The target was a photosynthesis system II assembly factor Ycf48/Hcf136-like domain-containing protein from Bacteria division WOR-3.

Target sequence: MKAREHMANRINSVFSLEDTLLAYAVGDRGLALGSSDGGATWRRLTLPQHPNLYTVCFPGQGTVGYACGDRGTVLLTEDGGRTWRALDVGIDVDLRVIKFRLGPQVGFVAGDAGTVLRTADAGKTWTRLVTATDQKIMDMDFPSDETTGYAVGPNGTILKTTTGGRIWFSQTGNLQGAMPSTHITAVFFPNGDSVGFATTANAGILFTPNGGEVWRPLQLGFTPPALYSLDLRRDTMEGFVAGAQGTLLHTRDGGETWGRLNTGTTADLFSIRFFAEGRAGIIAGDELTLLYTTDAGQTWTPGKVL

Starting minibinder: MTIDELEDEIVARIMEENPGMTLAEAVERALEEIKKKVSPEFFEEKRPKIFWSLYGKAYLKREELEKEKQ

Co-folded model of the target and the binder:
Amino acid sequence: MKAREHMANRINSVFSLEDTLLAYAVGDRGLALGSSDGGATWRRLTLPQHPNLYTVCFPGQGTVGYACGDRGTVLLTEDGGRTWRALDVGIDVDLRVIKFRLGPQVGFVAGDAGTVLRTADAGKTWTRLVTATDQKIMDMDFPSDETTGYAVGPNGTILKTTTGGRIWFSQTGNLQGAMPSTHITAVFFPNGDSVGFATTANAGILFTPNGGEVWRPLQLGFTPPALYSLDLRRDTMEGFVAGAQGTLLHTRDGGETWGRLNTGTTADLFSIRFFAEGRAGIIAGDELTLLYTTDAGQTWTPGKVL
Amino acid sequence: MTIDELEDEIVARIMEENPGMTLAEAVERALEEIKKKVSPEFFEEKRPKIFWSLYGKAYLKREELEKEKQ
């Protein structure tokens, strides 16, 4: 009966709280969902506005969270998603990613026109960092501290800072075996600032062994479609990459080889996240796709929006 | 000797002595050797960082050895 009222059917981002079964998902036209059972069931969250939302994250233990989206939108909850309010970040461009990997005080938001903002006070104030690009920033990672980090995006955009974002340097010239027209969709350094991975829309998975002094495509043995999200465990050699056309890639050797798994869908998969123990995990994607696993990704089951 | 220098030394030797070894095998052997050369407390605390550092070093060493075969 209400199928046409749900035409905004992309779920763009899922976030899992590591030592819990709490998860959150956001998508187009203000879609926001919460789960307390590892993604098997979902309830709708009420937002003060309904822009497209691209990333959700919950630093700390599940009470403080952020979502970002169109036209400079940053939303904050302090009560586990029961209520949300808008923050004024001083920017009116679309914001693609928000991350608090270093704890609840220091975070980054980034998006269109090379825009990067940093907070050091849990989102109370935001400082614009000057990047060396006008390219869209699709993802960021500050893998171990506030000083060294990466920002990635289309047209071979890879920026590195070693100054906490005061100065950014391009690593686009460090792409070897991939075209400058490579569209980079996500970046992750599993532990430390030496080995890193990036997913792309048109060149598979890029790998650096050395903090981005070289970035090269991995030899996957097949040509993948667009890849959008990576979850690589820091304490094992296991990881997953999700992408277009229901694609799920799996490694058990730290990313040296990747095989394909069945998801049971052909919808594009935009976000994958596991919980801390690595058994429970969630995939979100197009066509209101929400999948959960309880067996470390061996099988995937559709979740229910209640 | 720093942990970084120890990692370099061990990885280089293992890879040179075992040219057909996968990165995963080389890293696991190197990790076992490092475990014996540092305190148990340091190893347990730093194991994930040591693992990924070894992986990157092994990758670069394998590329170096492959170039030498040309």
């Amino acid at each position: 009966m209400k199928a046409r009222e749900h035409m905004a059917n992309r779920i763009n981002s899922v976030f899992s709280l590591e030592d819990t079964l709490l998860a959150y998902a956001v998508g187009d036209r203000g879609l926001a969902l919460g789960s307390s059972d590892g993604g098997a069931t979902w309830r709708r969250l009420t937002l003060p506005q309904h822009p497209n939302l691209y990333t959700v994250c919950f630093p700390g233990q599940g009470t403080v969270g952020y979502a970002c989206g169109d036209r400079g939108t940053v939303l904050l909850t302090e009560d586990g998603g029961r209520t949300w309010r808008a923050l004024d970040v001083g920017i009116d461009v679309d914001l693609r990613v928000i991350k608090f990997r270093l704890g609840p005080q220091v975070g980054f938001v980034a998006g269109d026109a090379g825009t990067v903002l940093r907070t050091a006070d849990a989102g109370k104030t935001w400082t614009r960092l000057v990047t060396a690009t006008d390219q869209k920033i699709m993802d960021m990672d500050f893998p171990s501290d506030e000083t060294t980090g990466y920002a990635v995006g289309p047209n071979g955009t890879i920026l590195k800072t070693t100054t906490g974002g005061r100065i950014w340097f391009s690593q686009t010239g460090n792409l070897q075996g991939a075209m400058p027209s490579t569209h980079i969709t996500a970046v992750f350094f599993p532990n430390g600032d030496s080995v890193g991975f990036a997913t792309t829309a048109n060149a598979g998975i890029l790998f650096t062994p050395n903090g981005g002094e070289v970035w090269r495509p991995l030899q996957l043995g097949f040509t993948p479609p667009a890849l959008y999200s990576l979850d690589l465990r820091r304490d094992t050699m296991e990881g997953f990459v999700a992408g277009a056309q229901g694609t799920l890639l799996h490694t058990r050797d730290g990313g040296e080889t990747w095989g394909r798994l069945n998801t049971g869908t052909t919808a594009d998969l935009f976000s994958i996240r596991f919980f801390a123990e690595g058994r429970a995990g969630i995939i979100a994607g197009d066509e209101l796709t929400l999948l959960y696993t309880t067996d470390a990704g061996q099988t995937w089951t559709p979740g229910k929006v209640l | 000797m720093t942990i970084d220098e120890l990692e370099d030394e061990i990885v280089a030797r293992i890879m040179e002595e075992n040219p057909g070894m996968t990165l995963a095998e080389a890293v696991e052997r190197a990790l076992e050797e490092i475990k014996k050369k540092v305190s148990p407390e340091f190893f347990e605390e730093k194991r994930p960082k040591i693992f990924w550092s070894l992986y990157g070093k092994a990758y670069l060493k394998r590329e170096e050895l492959e170039k030498e075969k040309q």

All structures and binding effects described here were computed, and only experiments could confirm them.

## Mutant 1: Leu60 to Phe

Changing Leu60 to Phe, in the binder's third helix, was predicted to be harmful. Leucine rested against the target's Pro209, and phenylalanine kept that contact while reaching Asn210. Elsewhere, binder Ala24 met target Asp253, and binder Arg47 hydrogen-bonded to the target's Asp235 backbone. These gains did not explain the setback, and the starting design remained the parent.

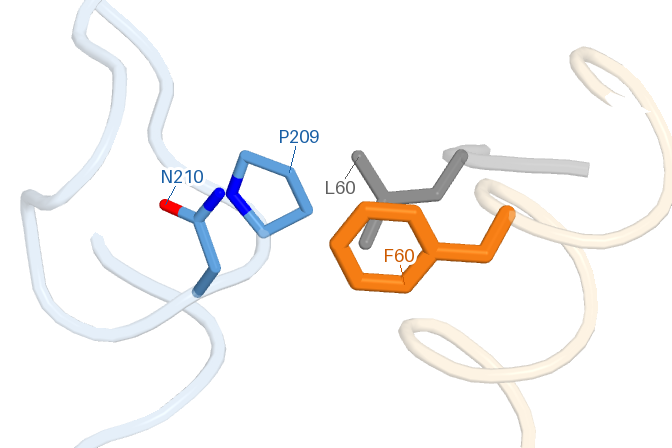
Leu60 to Phe beside target Pro209 and Asn210, with the old side chain gray, the new one orange and target residues blue. Only one of the repeated predictions is pictured each time, with dashes for its possible hydrogen bonds; the discussion ignores those that don't recur across predictions.

## Mutant 2: Trp52 to Tyr

Trp52 to Tyr, also in helix 3, was predicted to be harmful. Tryptophan lay against the target's Pro190, Asn191, Val195, Phe197 and Gly254 and hydrogen-bonded to its Arg234 backbone. Tyrosine retained only Pro190, Asn191 and Val195, and binder Glu28 lost touch with target Met237. The smaller ring probably could not span this site.

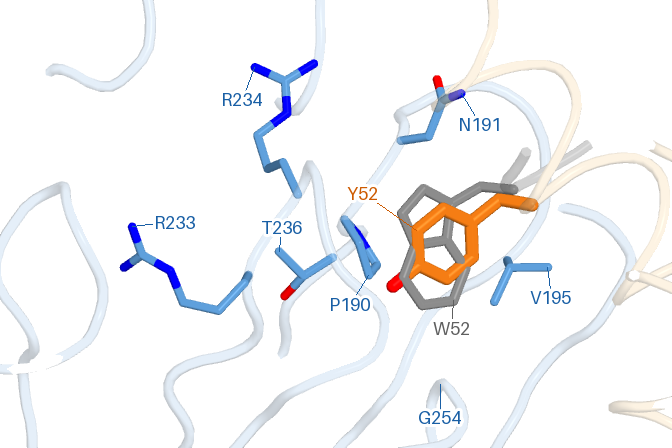
Trp52 to Tyr among target residues including Pro190, Asn191, Val195, Arg234 and Gly254.

## Mutant 3: Leu23 to Gln

In helix 2, Leu23 to Gln had a harmful predicted effect. Glutamine preserved the backbone hydrogen bond to target Glu256, and binder Ala24 added its own, but leucine's packing against that glutamate disappeared. A nonpolar side chain may have been better at covering the glutamate's carbon atoms.

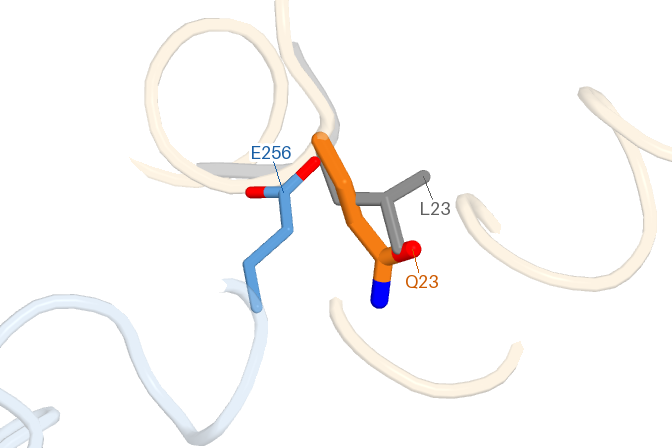
Leu23 to Gln next to target Glu256.

## Mutant 4: Gly56 to Tyr

Gly56 to Tyr, in helix 3, was predicted to be very harmful. Glycine only grazed the target's Val195 and Pro209, and with tyrosine the binder could no longer be placed reliably. The helix probably passed too close to the target here to admit a ring.

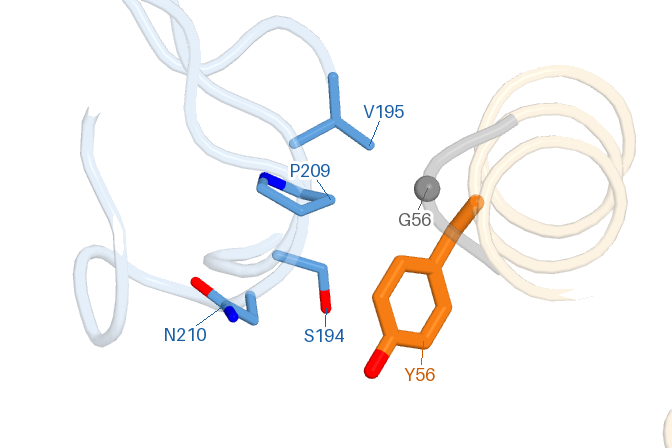
Gly56 to Tyr with target Ser194, Val195, Pro209 and Asn210.

## Mutant 5: Phe51 to Ser

The helix 3 mutation Phe51 to Ser was predicted to be helpful, and this mutant became the parent. Phenylalanine had leaned on target Met237, which serine hardly reached. The binder's Glu28 also lost that methionine, but its Trp52 and Tyr55 both gained contact with it. Removing a rigid ring may have let these neighbouring aromatics settle more closely.

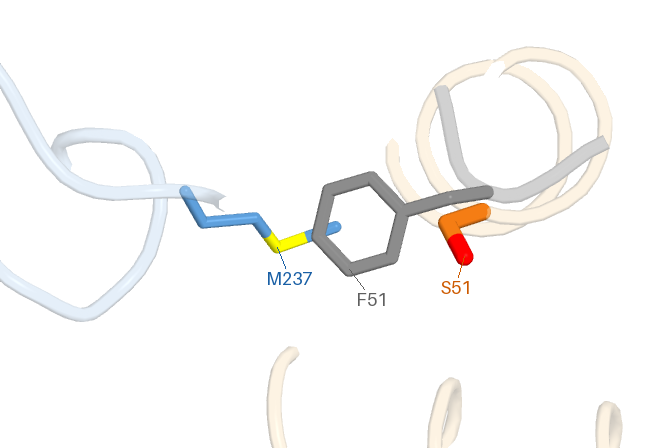
Phe51 to Ser beside target Met237.

## Mutant 6: Lys49 to Glu

Reversing a charge in helix 3, Lys49 to Glu, was predicted to be harmful. Either side chain merely brushed target Asn191, so the contacts offered no explanation.

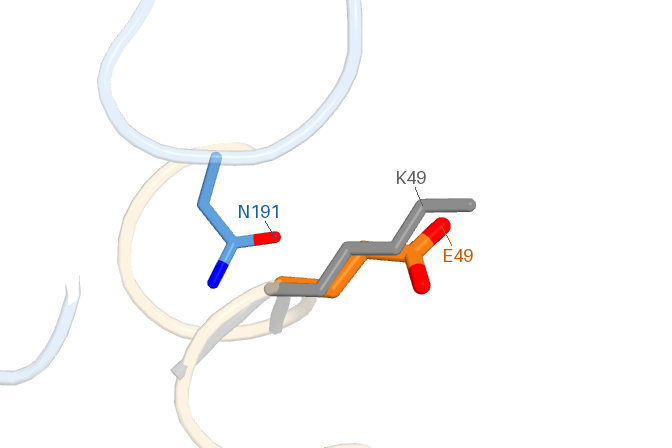
Lys49 to Glu near target Asn191.

## Mutant 7: Tyr59 to Glu

For Tyr59 to Glu, further along helix 3, the predicted effect was very harmful. Tyrosine had covered the target's Phe207 and Pro209, whereas the mutant had no dependable binding arrangement. A carboxylate was presumably a poor partner for that nonpolar patch, since burying it means shedding water with little in return.

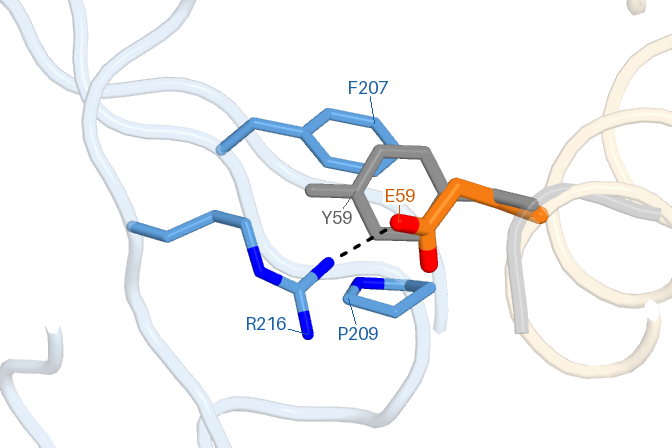
Tyr59 to Glu with target Phe207, Pro209 and Arg216.

## Mutant 8: Tyr59 to Arg and Arg62 to Trp

Together, Tyr59 to Arg and Arg62 to Trp in helix 3 were predicted to be very harmful. In the parent, Tyr59 lay on target Phe207 and Pro209, while binder Arg62 formed a salt bridge with target Glu256. No convincing complex emerged for the mutant. Losing either interaction could have mattered, and their shares could not be separated.

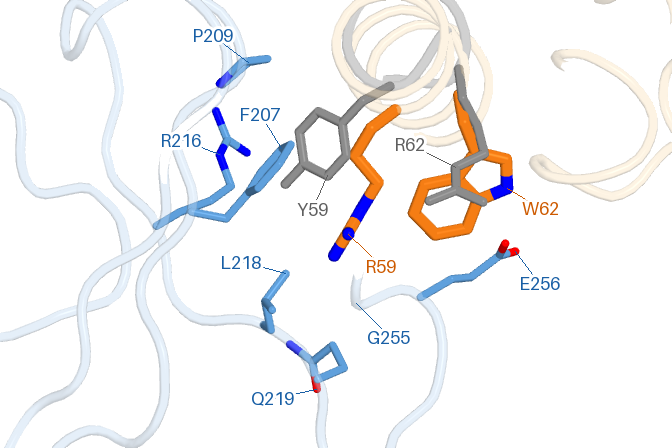
Tyr59 to Arg and Arg62 to Trp among target residues including Phe207, Pro209, Arg216 and Glu256.

## Mutant 9: Glu63 to Ser

Glu63 to Ser, late in helix 3, was predicted to be harmless, with no real gain, so the parent kept glutamate. The salt bridge to target Arg216 gave way to a marginal contact. That ion pair apparently contributed little, as often happens where water competes for the charges.

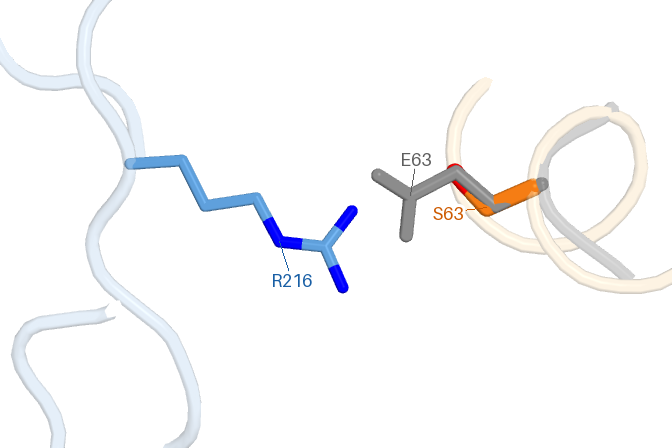
Glu63 to Ser opposite target Arg216.

## Mutant 10: Pro48 to Gly

Changing Pro48 to Gly in helix 3 was predicted to be helpful, and it joined Ser51 in the parent. Proline had pressed against target Asp235, while glycine only skimmed that residue, Asn191 and Arg234. Binder Trp52, however, gained hydrogen bonds to the target backbone at Arg233 and Thr236. Extra room or flexibility may have allowed the tryptophan to sit better against this loop.

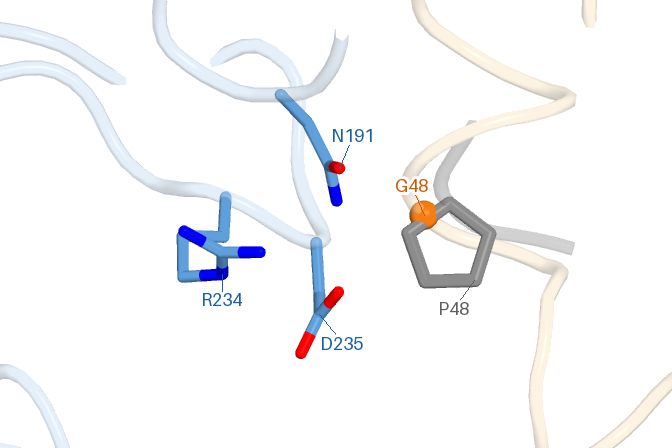
Pro48 to Gly with target Asn191, Arg234 and Asp235.

## Mutant 11: Ser53 to Gln

Ser53 to Gln, in helix 3, was predicted to be harmless but offered no advantage and was not kept. Both residues made only glancing contact with target Ser194, suggesting that little depended on this side chain.

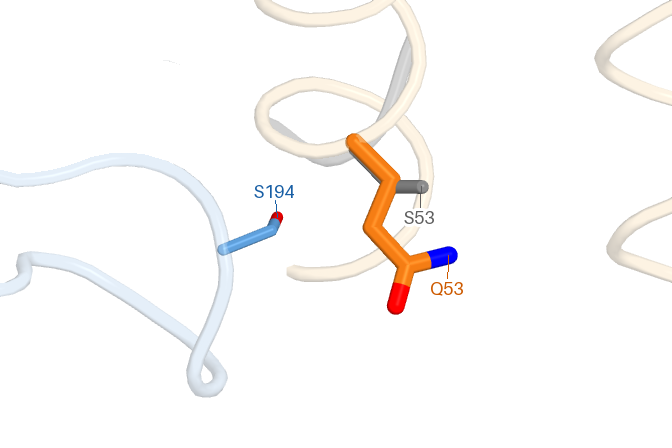
Ser53 to Gln near target Ser194.

## Mutant 12: Tyr59 to Met

A very harmful effect was predicted for Tyr59 to Met. Methionine still reached target Phe207 but lost Pro209. Binder Tyr55 also gave up a hydrogen bond to the target's Asp253 backbone, although binder Glu63 gained packing against target Arg216. Hydrophobicity alone seemed insufficient, and a broad, flat ring was probably needed to cover the patch.

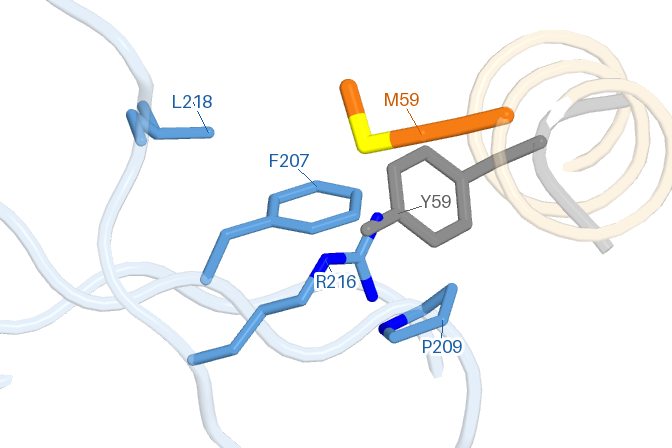
Tyr59 to Met with target Phe207, Pro209, Arg216 and Leu218.

## Mutant 13: Thr22 to Ile and Val27 to Gly

Pairing Thr22 to Ile, in a loop, with Val27 to Gly, in helix 2, was predicted to be harmful. Position 22 stayed at the fringe of target Glu256, and glycine lost valine's faint contact with target Met237. Such small differences explained little. Glycine might have destabilized the helix, but neither mutation was tested alone.

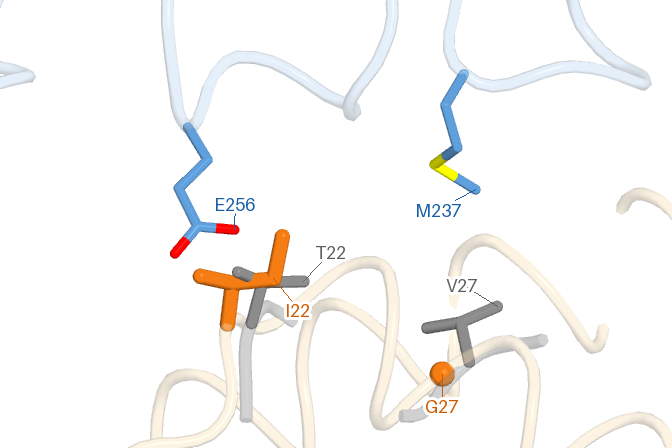
Thr22 to Ile and Val27 to Gly with target Met237 and Glu256.

## Mutant 14: Leu23 to Ala

Shortening Leu23 to Ala was predicted to be harmful. Both the packing and the backbone hydrogen bond with target Glu256 were lost. So were hydrogen bonds from binder Trp52 to the target backbone at Arg234, and from binder Tyr55 to target Asp253 and Gly254. Consistent with the glutamine mutant, leucine's nonpolar bulk seemed to help seat the binder.

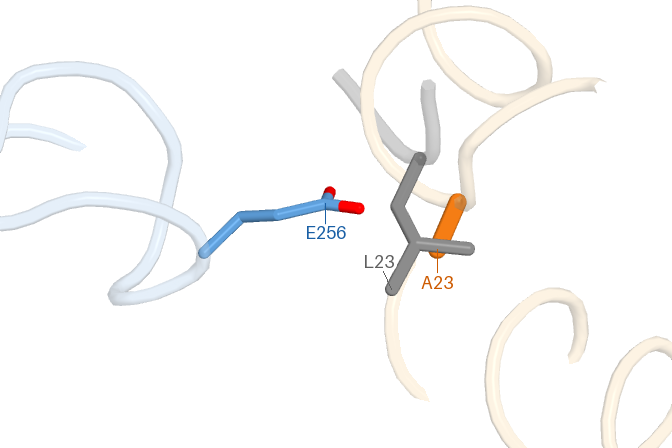
Leu23 to Ala next to target Glu256.

## Mutant 15: Leu23 to Lys and Gly56 to Val

Leu23 to Lys combined with Gly56 to Val was predicted to be very harmful. Leucine had engaged target Glu256 and glycine had sat just within reach of target Val195 and Pro209, but the mutant's placement was too uncertain to assign contacts. Crowding at position 56 would fit the earlier tyrosine result, though losing the leucine could also have contributed.

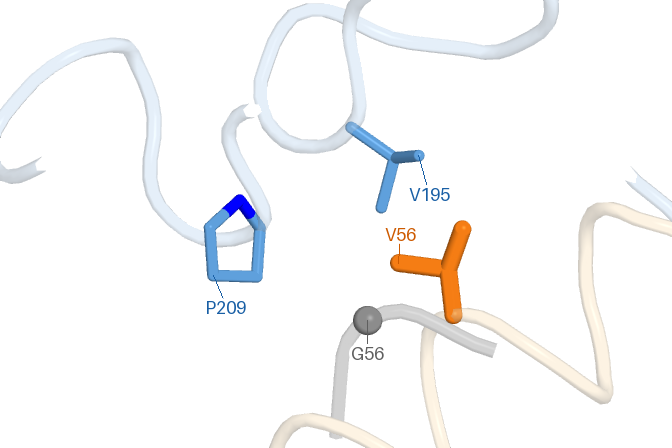
Gly56 to Val beside target Val195 and Pro209.

## Mutant 16: Leu60 to Phe revisited

On the parent carrying Gly48 and Ser51, Leu60 to Phe was predicted to be very harmful. The ring again added target Asn210 to leucine's contact with Pro209, but this time binder Tyr55 lost its hydrogen bond to the target's Asp253 backbone. The larger side chain may have nudged the helix out of position, although the contacts hardly accounted for so large a penalty.

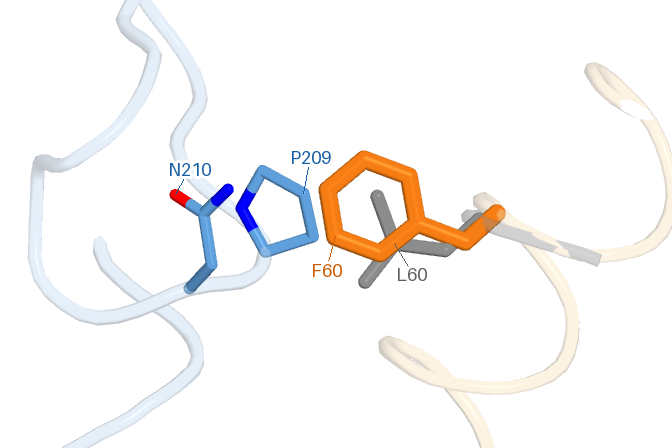
Leu60 to Phe with target Pro209 and Asn210.

## Mutant 17: Lys49 to Glu and Ser51 to Met

Lys49 to Glu and Ser51 to Met, both in helix 3, were jointly predicted to be helpful and were carried forward. Glu49 settled against target Gly192, which lysine had only brushed. Met51 lay along the target's Asp235, Thr236 and Met237, where serine had scarcely reached Met237. Binder Ala24 also gained target Met237, and binder Arg47 hydrogen-bonded to the target's Asp235 backbone, while binder Trp52 lost its bond to target Thr236.

Flexible methionine may have followed this loop without the crowding suspected for phenylalanine. Lys49 to Glu alone had been harmful in the predictions, which hinted at methionine as the source of the gain. That was on an earlier parent, though, and Met51 was never tested alone, so the credit belonged to the pair.

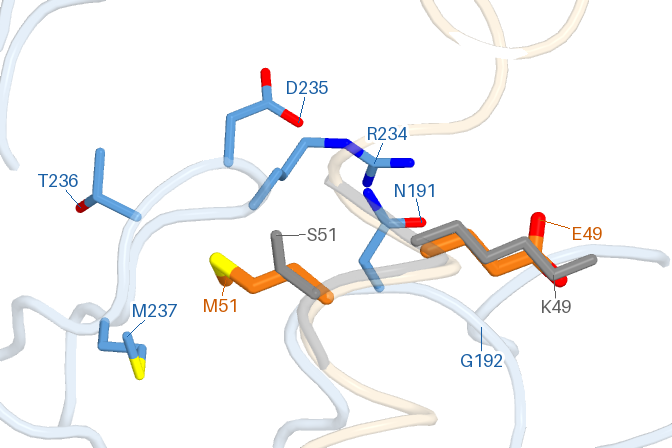
Lys49 to Glu and Ser51 to Met with target Asn191, Gly192 and Arg234 through Met237.

## What the target wanted

Mutant 17 was the best design overall, carrying Pro48 to Gly, Lys49 to Glu and Phe51 to Met relative to the start. It was predicted to be far better than the starting design, and its interface was modelled with confidence.

Final sequence: MTIDELEDEIVARIMEENPGMTLAEAVERALEEIKKKVSPEFFEEKRGEIMWSLYGKAYLKREELEKEKQ

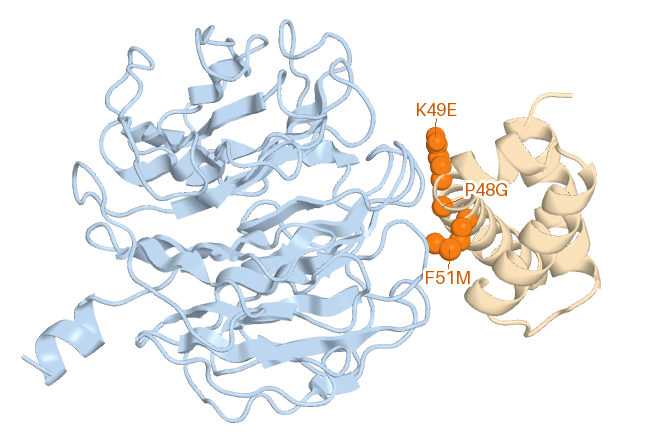
The final complex, with the target pale blue, the binder pale orange and side chains that differ from the start as orange spheres.

The predictions favored an aromatic face on binder helix 3. Trp52 reached from the target's Pro190, Val195 and Phe197 to its backbone at Arg233 and Arg234, and binder Tyr59 covered target Phe207 and Pro209. Between them, Tyr55 contacted target Phe207, Met237, Asp253 and Gly254, though it was never mutated.

Around that face, the preferred binder residues were glycine at 48 and 56, leucine at 23 and 60, and a flexible methionine at 51 together with Glu49. The salt bridge from binder Glu63 appeared dispensable, while that from Arg62 was not tested separately.

The predictions argued against shrinking Trp52, trading Tyr59 for a charged or nonaromatic residue, making position 23 small or polar, and placing bulky rings at 51, 56 or 60. Added contacts did not guarantee a predicted gain, and removing bulk near Trp52 sometimes did more.